Designing a minibinder against a PadR family regulator

The site on this Planctomycetota PadR family transcriptional regulator posed a problem of mixed chemistry. Aromatic rings lay among arginines, lysines and glutamates, spread over helices, strands and loops, so a binder had to cover nonpolar surface while accommodating the charges beside it.

Target sequence: MYQRGLRDRDACMRNAIVTAKADWIRATLEPVILETIAGGATYGYDIARAIQVASDGRLLAQEGTLYPALHRLEKRGYLRATWKLSPEGRRRKHYALTAAGRRQLETVREEWASFSRAVNQILGTVHVGIVST

Starting binder, 90 residues: MLDEIMEEVFDELGMSEEDREYFRERAEDIKKDILEAYRIYEENKEDGPDGYQEKLEEQFKELEKKYGPKAYEFAMLGWSRYAQRMAALQ

The two are predicted to dock like this:
């Protein structure tokens, strides 16, 4: 229901790296992209790899979800992109945060801290179906 | 295969029935673009993403101009799912 979509019910599943559901990756991908670009990643493939490495394989940003997210961030003015040559002479799209993108990153960090704190409060004290307001 | 993939992408993106009908009416053009993207990928994939990214970006931006803001995401995800299935068929 909340951020956990998988249950550890047998030995094969317990030994596998658990990846987040596609819906959760899509919902969290924009903040994660902003963070990785702030940290030095610049090209789409390198951004995807940085996400995978930093999450120990739990967040996989495949091309079908990564590039639409980059496209949206660019259209919103949070990223700027330029085409630069690779060492092999091919054009690569280089991404950088704009000033608006850096401010947005600060905002999403605060929002995530508040959201995750609230979720963790419930996870430690409540089971599904017994919460009353 | 592509029709099945397009329906799966509708589900994955949570598209409304109105949006689904809009894209179904334009499916032949979108499928053509997905297949062309796959051909570009296949011809250039040994060079890594640098071999095909610019062309795919340009192609799907044109689709966005034609069919609105959701078209880029729909086509990019559709192409990615198609490429995954083609790789699995080996």
């Amino acid at each position: 229901m909340y951020q956990r979509g998988l249950r550890d019910r047998d030995a094969c599943m317990r030994n596998a790296i658990v990846t987040a559901k596609a819906d959760w990756i899509r919902a969290t991908l924009e903040p994660v992209i902003l963070e990785t670009i702030a940290g030095g990643a610049t090209y789409g493939y390198d951004i995807a790899r940085a996400i995978q490495v930093a999450s120990d394989g739990r967040l996989l940003a495949q091309e079908g979800t990564l590039y639409p997210a980059l496209h949206r961030l660019e259209k919103r003015g949070y990223l700027r992109a330029t085409w630069k040559l690779s060492p092999e002479g091919r054009r690569r799209k280089h991404y950088a945060l704009t000033a608006a993108g850096r401010r947005q990153l600060e905002t999403v960090r605060e929002e995530w801290a508040s959201f995750s704190r609230a979720v963790n409060q419930i996870l430690g004290t409540v089971h599904v179906g017994i919460v009353s307001t | 295969m592509l029709d099945e993939i397009m329906e799966e992408v509708f589900d994955e993106l949570g598209m409304s029935e109105e949006d689904r009908e809009y894209f179904r009416e334009r499916a032949e053009d979108i499928k053509k673009d997905i297949l062309e993207a796959y051909r570009i990928y296949e011809e250039n994939k040994e060079d890594g993403p640098d071999g095909y990214q610019e062309k795919l970006e340009e192609q799907f931006k044109e689709l966005e101009k034609k069919y609105g803001p959701k078209a880029y995401e729909f086509a990019m995800l559709g192409w990615s799912r198609y490429a995954q299935r083609m790789a699995a068929l080996q």

The binder met the site mainly through its third and fourth helices. All structures and binding changes described here were computed, and none was measured in the lab. Each variant was made from the parent, the best design up to that point, and compared with it.

1. With D50K, the binder's predicted hold on the target loosened greatly. Asp50, in helix 3, had lain against target Arg90 and formed a salt bridge with Arg92. The variant could not be placed reliably, but a lysine facing these arginines would plausibly have turned attraction into repulsion.

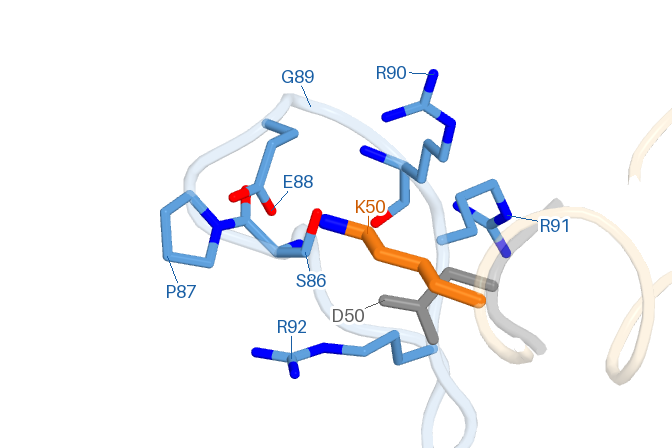
D50K on the parent's pose near target Arg90 and Arg92, with the old side chain gray, the new one orange and target residues blue. Here and below, any dashes link polar atoms that lie close in one sampled model; the description keeps to bonds found in a majority of the models.

2. The Y72T and M76F variant was predicted to bind far worse than the parent. In helix 4, Tyr72 had covered target Pro68 and His71, whereas threonine only grazed His71. Phe76 kept methionine's contacts with target Tyr67 and Pro68 and added His71. The pose shifted, and neither mutation could be blamed alone.

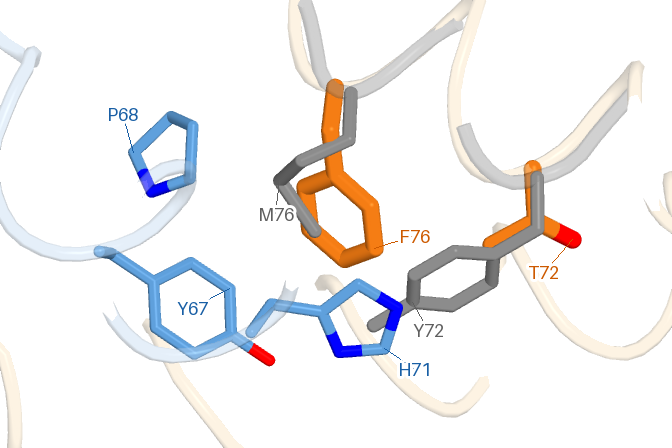
Y72T and M76F near target Tyr67, Pro68 and His71, with the parent laid onto the new pose.

3. The binder was changed by E54W and E73L, and severe impairment was predicted. Glu54 in helix 3 and Glu73 in helix 4 had formed salt bridges with target Arg91 and Arg72, respectively. No trustworthy pose emerged, so lost charge and added bulk both remained possible causes.

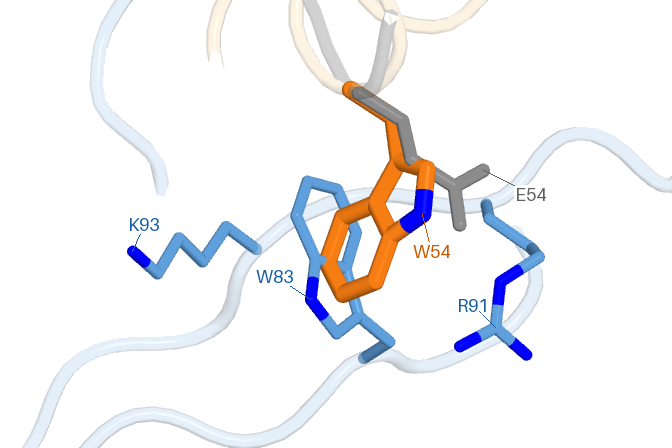
E54W on the parent's pose, near target Trp83, Arg91 and Lys93.

4. With E54T and Q84L, the modelled hold loosened. Thr54 still touched target Trp83 but lost Arg91. In helix 4, Leu84 rested against target Gln62 and Thr65 but could not make glutamine's hydrogen bond to Gln62. The pose moved, and the two effects could not be separated.

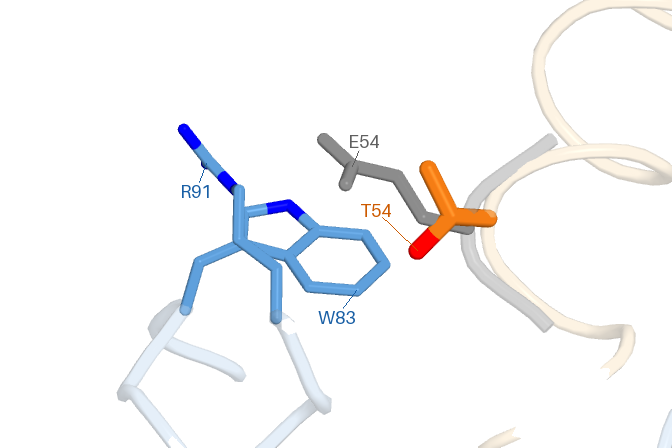
E54T beside target Trp83 and Arg91.

5. Binding of the M76I variant was computed to be about equivalent to the parent's. Methionine had touched target Tyr67 and Pro68, while isoleucine, in a different pose, touched Pro68 and His71. One nonpolar contact had apparently substituted for another, and the parent was kept.

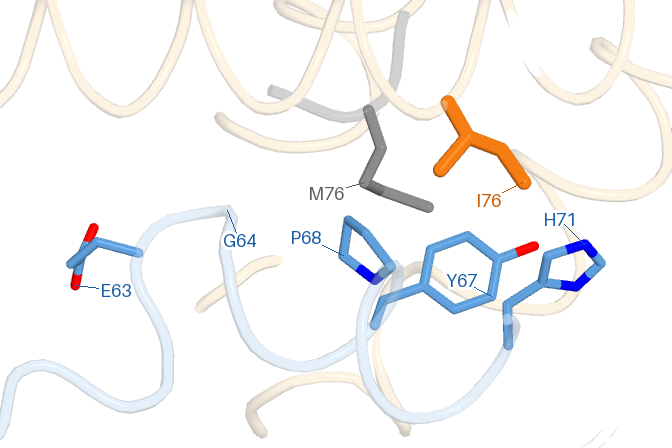
M76I near target Tyr67, Pro68 and His71.

6. The mutation Q53V brought a predicted impairment. Valine, in helix 3, touched target Tyr67 as glutamine had, but the binder's Met76 slipped from that ring toward target Gly64. A short, branched side chain may have supported the packing around Tyr67 less well.

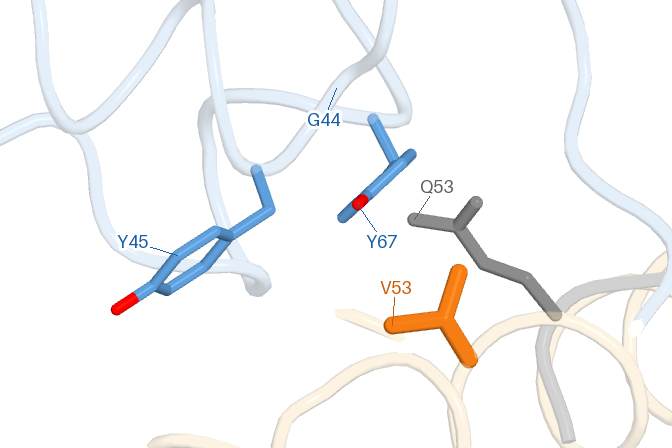
Q53V near target Tyr45 and Tyr67.

7. With E57Y and E73V, the expected hold loosened sharply. Glu57, in helix 3, had paired with target Lys93, though close to the like charge of target Glu74, and Glu73 had paired with target Arg72. Neither replacement could form a salt bridge, a possible reason why no dependable pose was found.

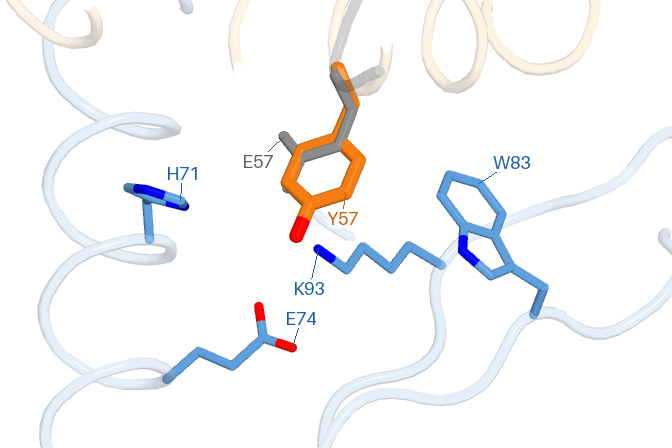
E57Y on the parent's pose, near target Glu74, Trp83 and Lys93.

8. The E54P variant was predicted to bind better and became the parent. Proline kept glutamate's contact with target Trp83 but gave up the salt bridge to Arg91, while the binder's Arg81 gained a hydrogen bond to target Gln62. Thr54 had also touched only Trp83, so the local contacts did not explain the gain. Proline may have suited this position near the start of helix 3, where its rigid ring costs little.

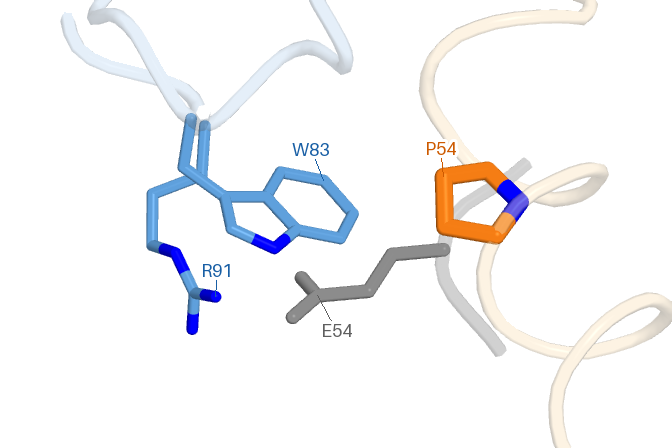
E54P beside target Trp83 and Arg91.

9. The binder was changed by K61E and M76W, with enhancement predicted, and both were carried forward. Lys61, in helix 3, had touched target His71 and sat near the like charge of Lys93. Glutamate instead formed a salt bridge with Lys93, taking over from the binder's Glu57, and hydrogen-bonded to target Trp83. Trp76 kept target Tyr67 and Pro68 and reached Glu63. Better charge matching and broader packing could both have contributed.

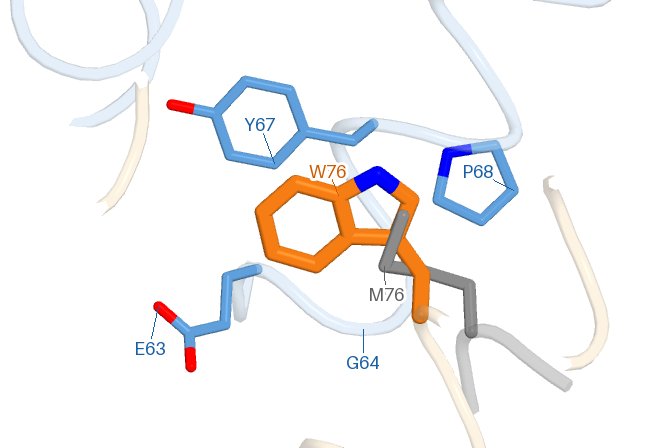
M76W near target Glu63, Tyr67 and Pro68.

10. With E73F, the predicted hold loosened. Phenylalanine touched target Pro68, His71 and Arg72 but forfeited glutamate's salt bridge to Arg72, and the binder's Tyr72 left target Tyr67. The charge pair seemed worth more than extra nonpolar contact, in keeping with the leucine and valine variants here.

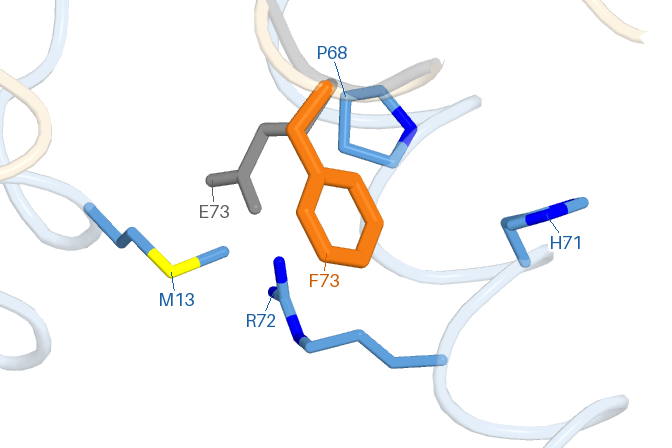
E73F near target Pro68, His71 and Arg72, with the parent laid onto the new pose.

11. The E57W and Y72H variant was computed to bind worse. Trp57 kept glutamate's packing against target Tyr67, Trp83 and Lys93 and added His71, but lost the hydrogen bond to target Tyr95. His72 retained target His71 without reaching Tyr67 as tyrosine had. Either loss could have outweighed the added contact.

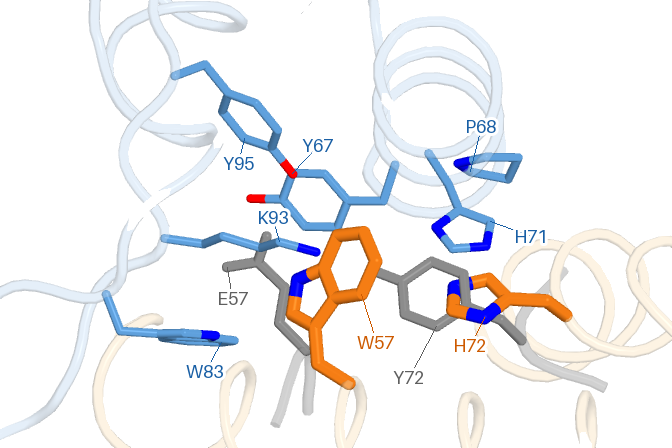
E57W and Y72H among target Tyr67, His71, Trp83, Lys93 and Tyr95.

12. Introducing P49L and E64W led to a large predicted impairment. At opposite ends of helix 3, Leu49 met target Tyr45 as proline had, while Trp64 leaned against target His71 and Lys75 without glutamate's hydrogen bond and salt bridge to them. The binder's Gln53 also lost its hydrogen bonds to target Glu63 and Tyr67. These polar losses offered a likely explanation, although P49L may have contributed.

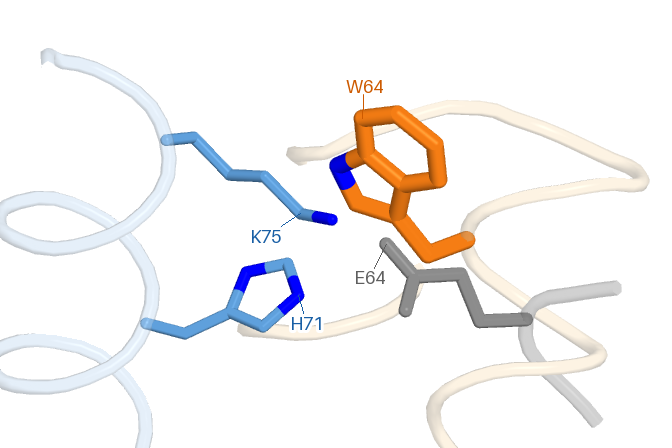
E64W beside target His71 and Lys75.

13. With P54L and E73F, the modelled hold loosened greatly. Leu54 touched target Trp83 and Arg91, whereas proline in this parent had touched Arg92. Phe73 met only target Pro68, without the Arg72 salt bridge, and the pose shifted. Since E73F alone had cost less, leucine probably added to the damage, perhaps through its bulk.

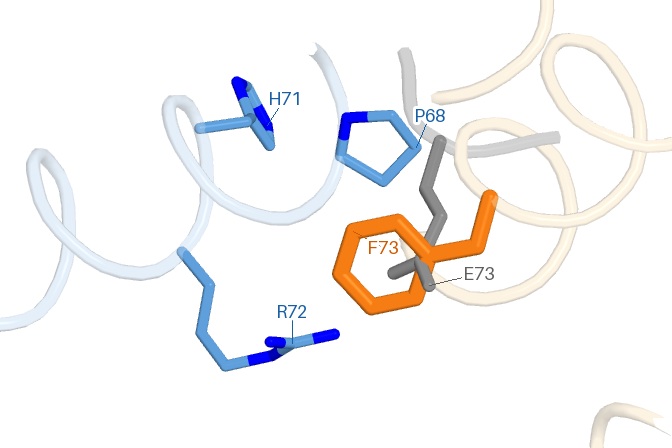
E73F near target Pro68, His71 and Arg72.

14. The E61A variant was predicted to bind worse than the parent. Alanine made no lasting contact with the target, giving up the hydrogen bond to Trp83 and the salt bridge to Lys93. This single mutation suggested that Glu61 contributed interactions of its own, beyond removing the original lysine's repulsion.

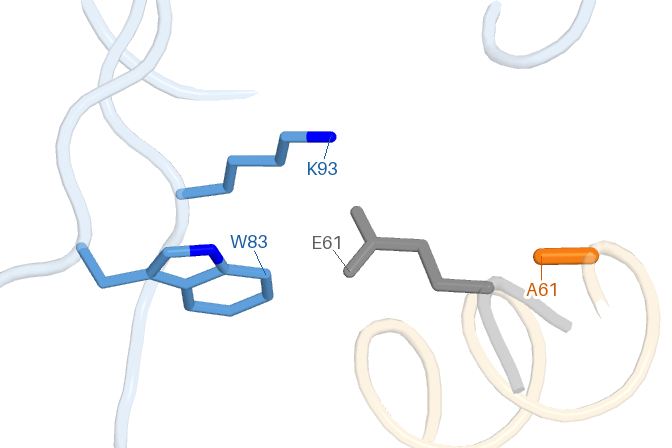
E61A near target Trp83 and Lys93.

15. The binder was changed by Q53Y and P54A, and the predicted enhancement made this variant the parent. Tyr53 gave up glutamine's hydrogen bonds to target Glu63 and Tyr67 but spanned Tyr67, Trp83 and Lys93. Ala54 settled against target Trp83 and Arg91 in place of Arg92, and the binder's Glu57 regained its salt bridge with Lys93. A broad ring beside a small neighbor may have fitted well, though neither mutation was tested alone.

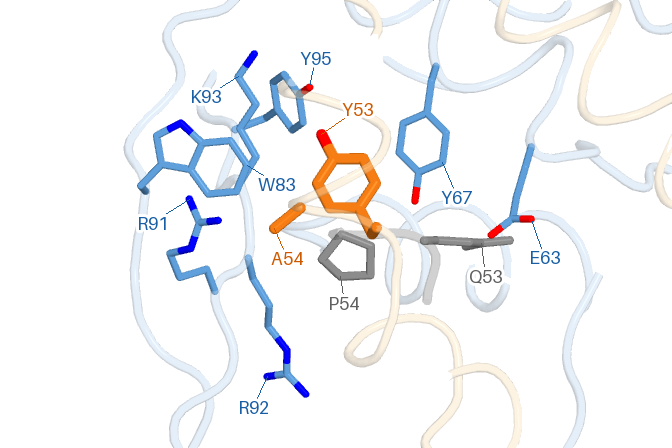
Q53Y and P54A among target Tyr67, Trp83, Arg91 and Lys93.

16. With D47W and W79K, the expected hold loosened markedly. In helix 2, Trp47 stayed against target Arg90 but lacked aspartate's salt bridge. In helix 4, Lys79 replaced tryptophan's packing against target Glu63 with a salt bridge. The pose shifted and the binder's Gln84 lost its hydrogen bond to target Gln62, so the new charge pair apparently could not offset the combined losses.

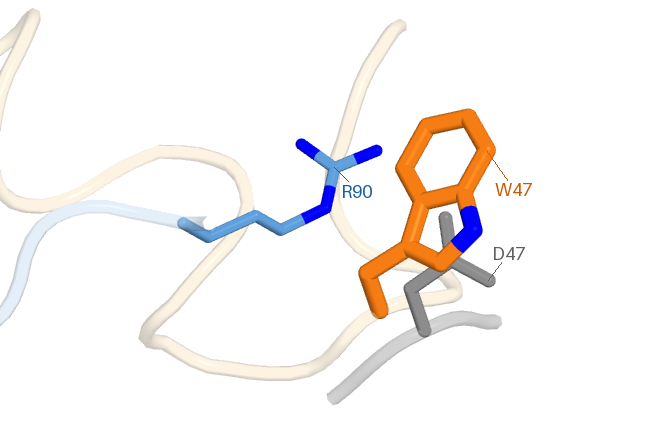
D47W beside target Arg90.

17. The D50P and A54L variant was computed to bind far worse. Pro50 only brushed target Arg90 and lost aspartate's salt bridge to Arg92. Leu54 kept target Trp83 but not Arg91, and the binder's Glu58 lost its salt bridge to that arginine. The result fitted earlier hints that position 50 needed an acid and position 54 had little room.

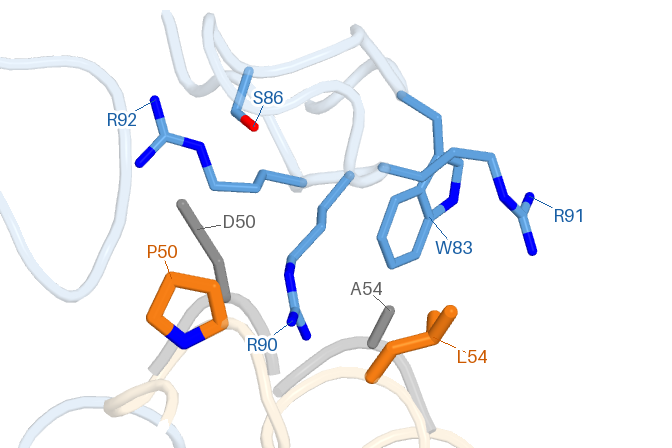
D50P and A54L near target Trp83, Arg90, Arg91 and Arg92.

The best design overall was variant 15, which differed from the start by Q53Y, E54A, K61E and M76W. It was predicted to bind far better than the starting binder, with a confidently modelled interface.

Final sequence: MLDEIMEEVFDELGMSEEDREYFRERAEDIKKDILEAYRIYEENKEDGPDGYYAKLEEQFEELEKKYGPKAYEFAWLGWSRYAQRMAALQ

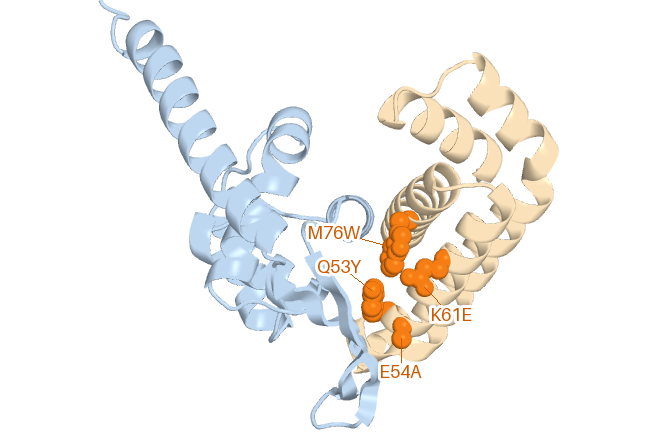
The final complex, with the target pale blue, the binder pale orange and the side chains that differ from the start as orange spheres.

The predictions favored a binder with an aromatic center surrounded by acids. In the center, binder Tyr53 and Trp76 shared target Tyr67 and extended to Trp83 and Pro68, respectively, while binder Tyr72 met target His71 and binder Trp79 met target Glu63. Position 54 did best with a compact residue, alanine or proline.

Around these, the clearest support was for binder Asp50 facing target Arg92, Glu61 facing target Lys93 and Glu73 facing target Arg72, each tested by a single mutation. Evidence for binder Asp47, Glu57 and Glu64, facing target Arg90, Lys93 and Lys75, came only from paired mutations. The predictions argued against placing lysine near the target's basic residues, shortening position 53 to valine, putting leucine or tryptophan at 54, or trading these acids for nonpolar bulk, even when the larger side chain touched more of the target.